Interviewer: The target is an EthD domain-containing protein from Hypocreales: MATVMVLYPKTTGGLSFDMRYYVSNHMPLVVKIWGPLGLESWEVLSFDNNPDPRYYACSIFKFADTAQAEQSLAVPEASTLFEDVPNFTNITPTVILGKVTGSWSKA

The starting nanobody, numbered sequentially, is: QVQLVESGGGLAKPGGSLRLSCVATGTPSGSYIMGWYRQAPGKDRELVAEIGNRPRANYADSVKGRFTISRDDAKNAVYLQMSDLKSEDTAVYYCNIKLFRRLRFTIGSDEYWGQGTRVTVSS

This is the structural model for those sequences.
């Protein structure tokens, strides 16, 4: 199991983030491109109810292993995803890949 | 490589209008956002308005309904129509472009700024 986190850090000059577009328009593009490469799930986190001083939003992508996650991030077709960023935000995201070394799931 | 040429600043009376223009040259292909920031004396630089590849614009709350941003893709230009000007709009206005570029496992960006154009609103 591997997790890719995409974090949107807050900026001081003003930020814009179109959450509706991100969830409704951007995520289907993610599924189209990364789904065949091993994407198992996505979640988008808003921090409106529990504001974080460092980050505005985060998305979490689960993959079967680190190789599939790395392939998905590096595949030429992922350019479509990165080129879509200015359509929903002026924030430059931080992308972090982690290997899952422990987990628990109910049911 | 990217150069931004601004024009249209100057002196206005309260309630007046000005139109700022910014033309970008040397832009690579790809995705970017252009817009206007402003900085008043003793304050931080703040976003005024921006527009991306889509015709979706974003505005600071303090200028909504008074300012309109637009773009001309053929000229790589962005315009800020400022109406109902107030003394608190006095600032140096900077054109900005943020270019998003792909890295192997992530995304980076490069930002470019114009030299600024002064807008002064006083009676």
């Amino acid at each position: 199991m591997a997790t890719v986190m995409v974090l949107y850090p807050k900026t001081t000059g003003g930020l814009s983030f179109d959450m509706r577009y991100y969830v409704s328009n951007h995520m289907p593009l993610v599924v189209k491109i990364w789904g065949p490469l091993g994407l198992e799930s996505w979640e988008v986190l808003s921090f409106d109810n529990n504001p974080d001083p460092r980050y505005y939003a985060c998305s979490i992508f689960k993959f079967a292993d680190t190789a599939q996650a790395e392939q998905s991030l590096a595949v030429p077709e992922a350019s479509t995803l990165f080129e879509d960023v200015p359509n929903f935000t002026n924030i430059t995201p931080t992308v972090i890949l982690g290997k899952v070394t422990g987990s628990w799931s109910k049911a | 490589q990217v150069q931004l040429v601004e024009s249209g600043g100057g002196l206005a009376k309260p309630g007046g209008s000005l139109r700022l223009s910014c033309v970008a040259t040397g832009t690579p292909s790809g995705s970017y956002i252009m817009g206007w920031y402003r900085q008043a004396p003793g304050k931080d630089r703040e976003l005024v308005a921006e527009i991306g590849n889509r015709p979706r614009a974003n505005y600071a709350d303090s200028v909504k309904g008074r300012f309109t941003i637009s773009r001309d893709d053929a000229k790589n230009a962005v315009y800020l129509q400022m109406s109902d000007l107030k003394s608190e709009d006095t600032a140096v206005y900077y054109c900005n472009i943020k270019l998003f570029r792909r890295l192997r496992f992530t995304i980076g960006s490069d930002e470019y700024w114009g030299q600024g154009t002064r807008v002064t609103v006083s009676s």

Designer: All structures and outcomes here are computed, not measured, and may not reflect real binding.

Interviewer: Does the nanobody variant with Lys98Arg and Arg102Trp, both in CDR3, weaken or strengthen association with the target?

Designer: It is predicted to weaken it greatly. Position 98 keeps its hydrogen bond to target Asn90. Arg102 bonds to the target backbone from Leu73 to Pro76 and to Ser79; tryptophan retains only the Leu73 bond, adding nonpolar contact with Leu73 and Val95. Either mutation could be responsible.

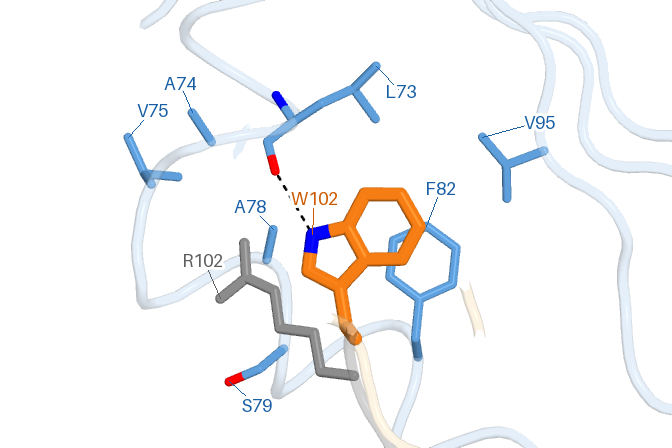
Arg102Trp near target Leu73, Ser79 and Phe82, with the old side chain gray, the new orange and the target blue. Each close-up shows one of several predicted models, with close polar atoms joined by dashes; the text goes by what most predictions agree on, which may be fewer bonds.

Interviewer: Do Ser31Ile, Phe100Met and Thr106Asn weaken the interaction?

Designer: Yes, the prediction is weaker. In CDR1, isoleucine cannot make Ser31's hydrogen bond to target Glu83. In CDR3, methionine trades Phe100's contacts with target Pro86 and Asn90 for Phe82 and Thr92. Asn106 gains a bond to target Val95, apparently too little compensation.

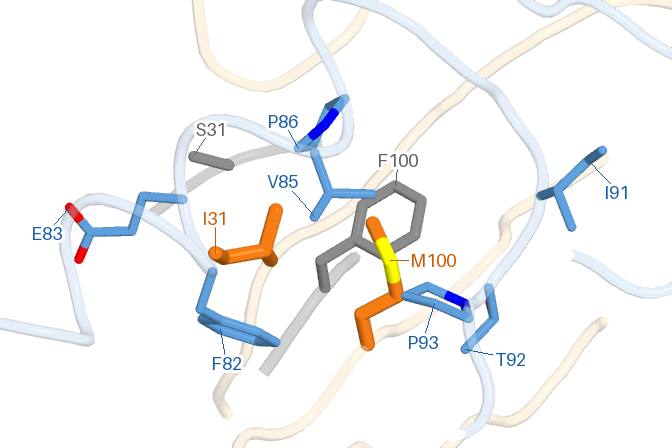
Phe100Met and Ser31Ile beside target Phe82, Glu83 and Pro86.

Interviewer: Are Gly52Thr and Gly108Ser deleterious to binding?

Designer: No, they are predicted to be advantageous, and both carry forward. Thr52 in CDR2 only grazes target Pro86 and Asn87, and Ser108 in CDR3 grazes Thr92, much as the glycines do. Binder Arg54 gains a hydrogen bond to target Tyr21. Replacing flexible glycines may steady the loops, but the contacts explain little.

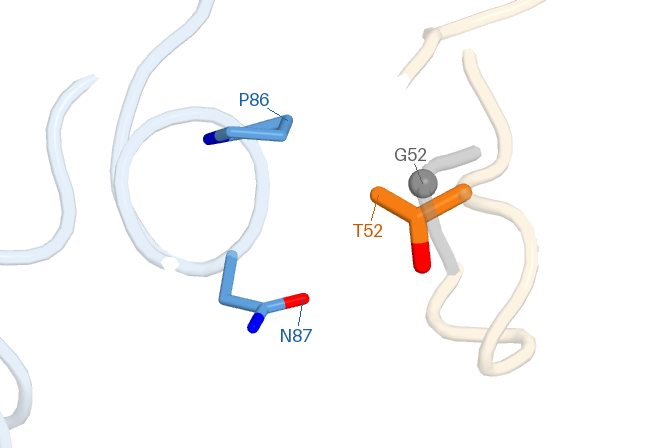
Gly52Thr near target Pro86 and Asn87.

Interviewer: How should Asn53Gly with Arg102Trp rank against the running best?

Designer: Far below it in predicted binding. Tryptophan again gives up most of arginine's hydrogen bonds, and binder Ser31 and Arg54 lose bonds too. Asn53 has no stable contact to lose, though glycine might make CDR2 floppier.

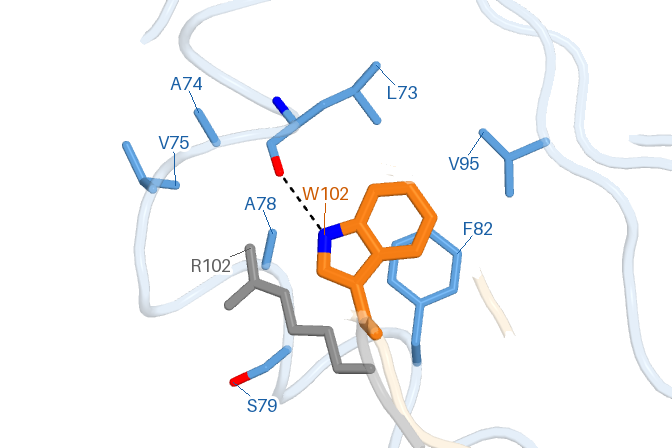
Arg102Trp among target Leu73, Ala78, Phe82 and Val95.

Interviewer: Would you expect Asn58Ala with Arg102Trp to loosen the binder's hold?

Designer: No, I would expect a tighter hold, and this becomes the running best. In CDR2, Asn58 only brushes target Ser16, whereas alanine rests against Leu15. The binder shifts, letting its Asn53 hydrogen-bond to target Pro86 and Asn87, and its Ser31 to Asn87. Trp102 makes the same contacts as in the earlier variants, so its value seems to depend on the accompanying mutation and pose.

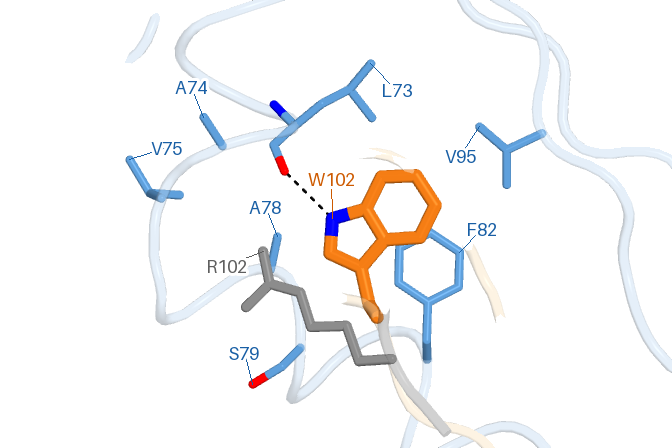
Arg102Trp beside target Leu73, Ser79, Phe82 and Val95.

Interviewer: Do Arg56Lys and Phe105Trp weaken or strengthen the association?

Designer: Neither, by prediction, so the running best stays. In CDR2, lysine turns arginine's contact with target Asp18 into a salt bridge. In CDR3, tryptophan keeps target Glu70 and Leu73 and exchanges Ala74 for Leu97. Both preserve the side chain's character, which may explain the tie.

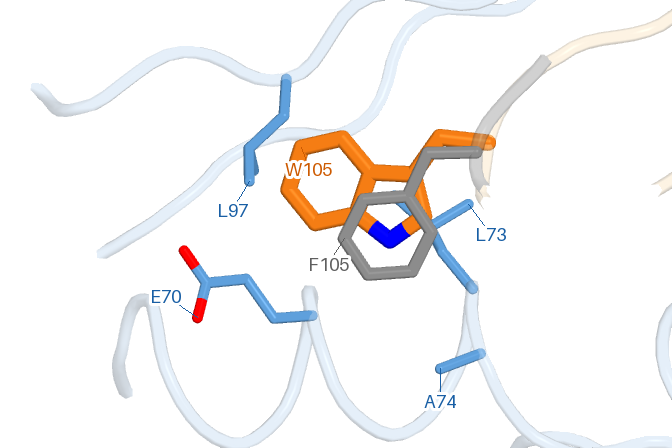
Phe105Trp near target Glu70, Leu73, Ala74 and Leu97.

Interviewer: Do Ala58Tyr and Phe105Ile weaken the interaction?

Designer: Yes, the predicted loss is large, and the binder cannot be placed reliably, so there are no new contacts to read. Tyrosine may crowd the target loop around Leu15, and isoleucine may cover the target helix less well than a ring does.

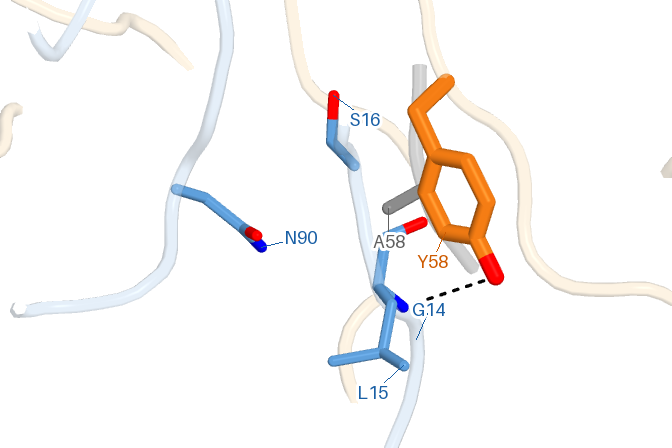
Ala58Tyr with target Gly14, Leu15 and Ser16.

Interviewer: Are Asn53Gln, Arg56Lys and Tyr59Gln, all in CDR2, deleterious?

Designer: Yes, they are predicted to be. The longer glutamine loses Asn53's hydrogen bonds to target Pro86 and Asn87. Gln59 drops tyrosine's faint contact with target Gly14, and binder Ala58 leaves Leu15. Lys56 forms a salt bridge with target Asp18, which apparently cannot make up for these losses.

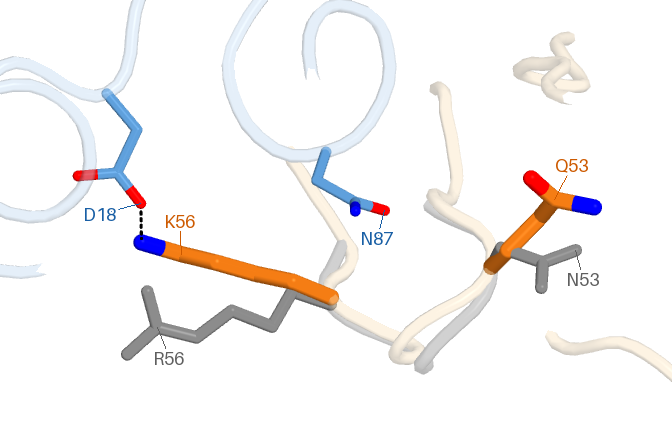
Arg56Lys and Asn53Gln near target Asp18 and Asn87, with the old binder laid onto the new pose.

Interviewer: Where does the variant with Tyr32Gly, Asn53Ser and Arg56Lys rank?

Designer: Far below the running best, as modelled. Ser53 still bonds to target Asn87 but loses Pro86, and Lys56 hardly reaches Asp18. Position 32 merely skims target Pro86 either way, yet neighbouring Ser31 loses its hold on Pro86 and Asn87, so glycine may unsettle CDR1.

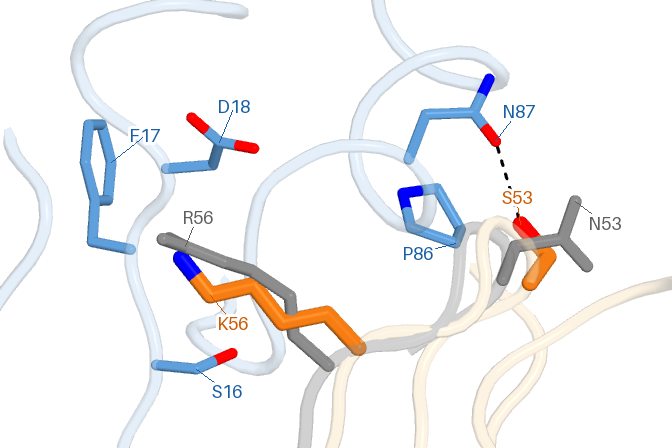
Asn53Ser and Arg56Lys near target Asp18, Pro86 and Asn87.

Interviewer: Would you expect Ala58Ile, Tyr59Ser and Phe105Leu to loosen the hold?

Designer: Yes, I would expect it to loosen greatly. The bulkier Ile58 meets target Ser16 instead of Leu15, and Ser59 loses touch with Gly14. Leu105 keeps only target Leu73, where phenylalanine also covers Glu70 and Ala74. This fits a preference for a small residue at 58 and a ring at 105, though neither is isolated.

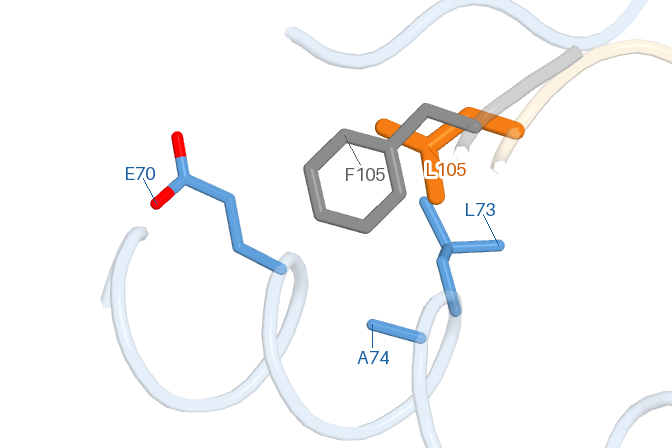
Phe105Leu beside target Glu70, Leu73 and Ala74.

Interviewer: Do Glu50Asn and Arg54Met, in CDR2, weaken or strengthen the association?

Designer: They weaken it in the prediction. Glu50 hydrogen-bonds to target Asn90, while the shorter asparagine bonds to Ser16 instead. Methionine keeps arginine's contacts with target Tyr21 and Asn87, but lacks its charge. Binder Asn53 also loses its backbone bond to target Pro86.

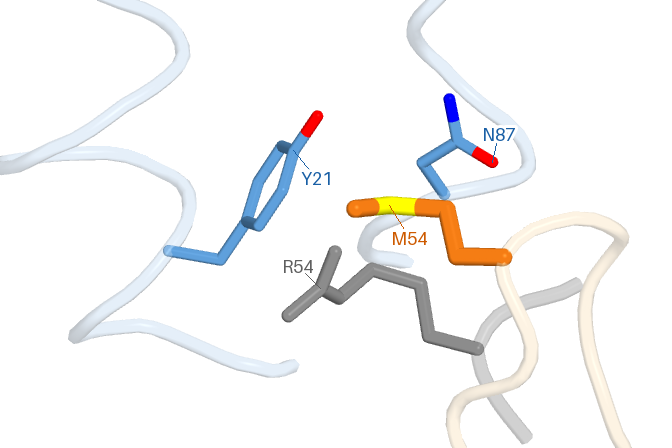
Arg54Met against target Tyr21 and Asn87.

Interviewer: Do Glu50Phe, Asn53Tyr and Trp102Phe weaken the interaction?

Designer: Yes, the modelled interaction is much weaker, and the binder shifts. Phe50 touches target Asn90 but cannot hydrogen-bond to it. Tyr53 leaves target Pro86 and Asn87 for Glu83. Phe102, lacking tryptophan's ring NH, loses the bond to target Leu73 and reaches only Phe82 and Glu83.

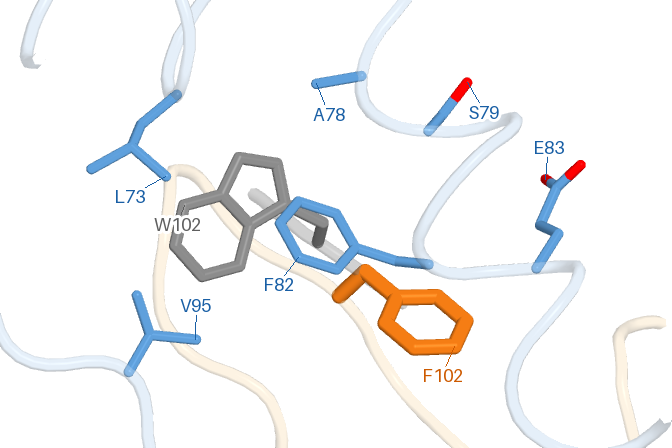
Trp102Phe near target Leu73, Phe82 and Glu83.

Interviewer: Are Tyr32Lys, Arg56Gly and Thr106Gln deleterious?

Designer: No, they are computed to be advantageous, and all three carry forward. Position 32 still just skims target Pro86, position 106 has no stable contact before or after, and Gly56 gives up target Asp18. Binder Thr52 gains contact with target Asn90, while binder Lys98 loses its bond there. These contacts do not explain the gain.

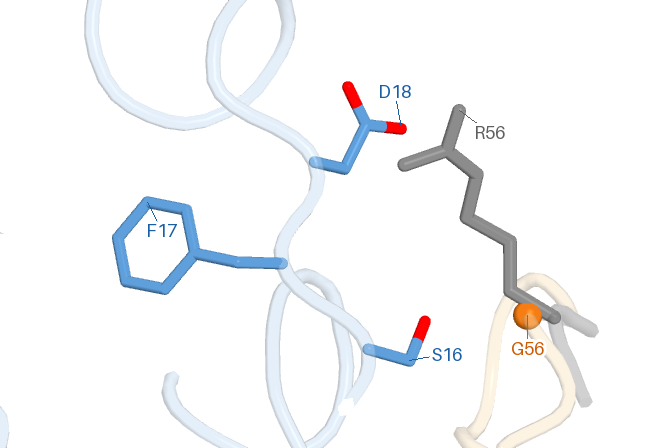
Arg56Gly near target Ser16, Phe17 and Asp18.

Interviewer: How should Ser31Ala with Ile107Gln rank against the running best?

Designer: Far below it in predicted binding. Alanine lacks the hydroxyl that bonds to target Asn87. In CDR3, Ile107 lies against target Phe82 and Pro93; glutamine gains a bond to the Pro93 backbone but loses Phe82. A polar group probably suits that greasy patch poorly.

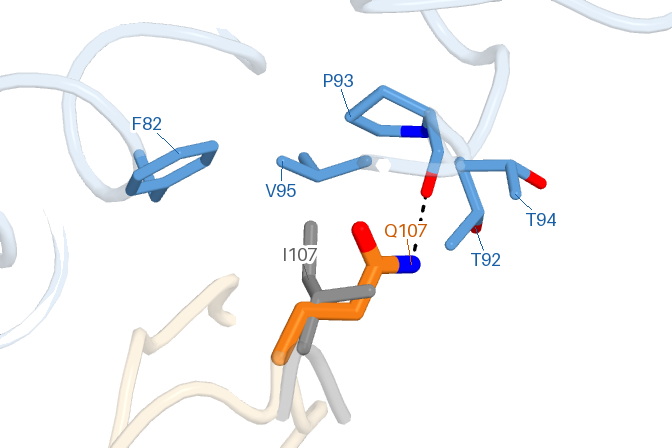
Ile107Gln beside target Phe82 and Pro93.

Interviewer: Would you expect Arg54Lys and Phe100Val to loosen the hold?

Designer: Yes, the expected hold is far looser. Arg54 now has a salt bridge to target Asp18, which lysine loses despite its charge. Phe100 spans target Val85, Pro86 and Thr92, while the small valine reaches only Pro86. Both may suffer from shorter reach.

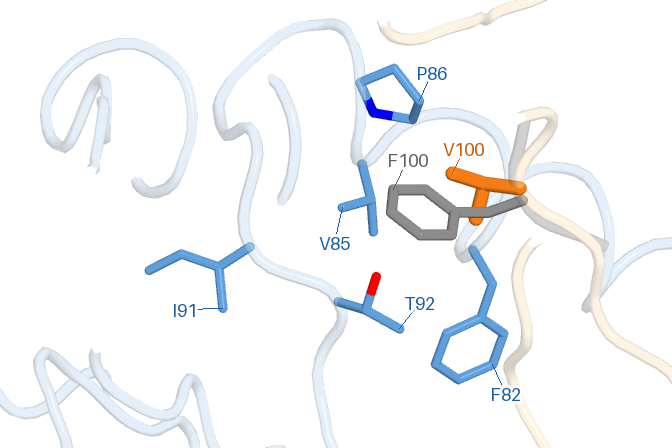
Phe100Val near target Val85, Pro86 and Thr92.

Interviewer: Do Ser31Gly and Glu50Arg weaken or strengthen the association?

Designer: They are predicted to weaken it sharply. Glycine loses serine's bond to target Asn87. Arginine reverses the charge at 50 and bonds to target Ser16 instead of Asn90. The binder shifts, and its Thr52 leaves target Thr89 and Asn90.

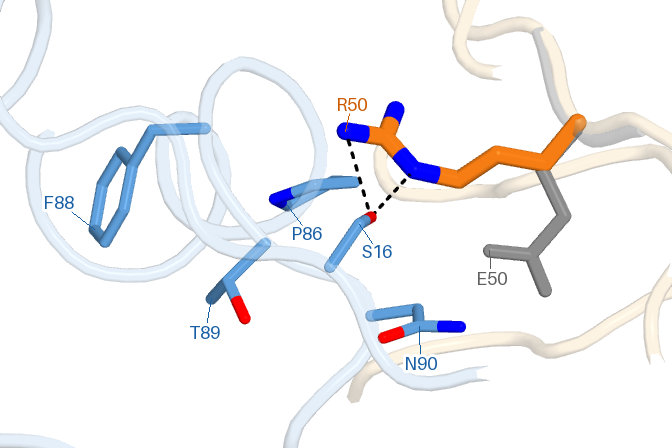
Glu50Arg near target Ser16, Thr89 and Asn90, with the old binder laid onto the new pose.

Interviewer: Which design is best overall?

Designer: The one carrying Tyr32Lys, Gly52Thr, Arg56Gly, Asn58Ala, Arg102Trp, Thr106Gln and Gly108Ser. Its interface is confidently modelled, and its predicted binding is far better than the start's: QVQLVESGGGLAKPGGSLRLSCVATGTPSGSKIMGWYRQAPGKDRELVAEITNRPGAAYADSVKGRFTISRDDAKNAVYLQMSDLKSEDTAVYYCNIKLFRWLRFQISSDEYWGQGTRVTVSS

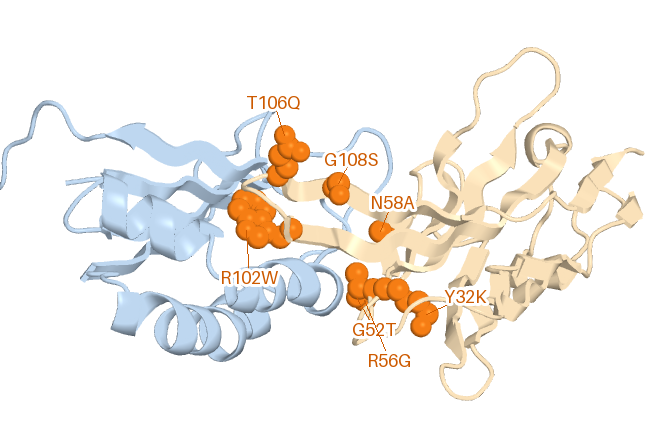
The final complex, target pale blue and binder pale orange, with side chains that differ from the start as orange spheres.

Interviewer: What does this target want from a binder?

Designer: The predictions favor compact hydrogen-bonding side chains at binder Ser31 and Asn53 for target Pro86 and Asn87, glutamate at 50 for target Asn90, and arginine at 54 for target Asp18 and Tyr21. They favor a small residue at 58 beside target Leu15.

In CDR3, they favor large nonpolar side chains: Phe100 over target Val85 and Pro86, an aromatic ring at 105 against Leu73, and Ile107 on Phe82 and Pro93. Trp102 fits between target Leu73 and Phe82, but comes out ahead only alongside Ala58. Binder position 56 need not be charged.

The predictions argue against bulk at 58, smaller side chains at 100 or 105, a polar residue at 107, and replacing the hydrogen-bonding residues at 31, 50 and 53. Since every variant combines mutations, each of these preferences is an inference.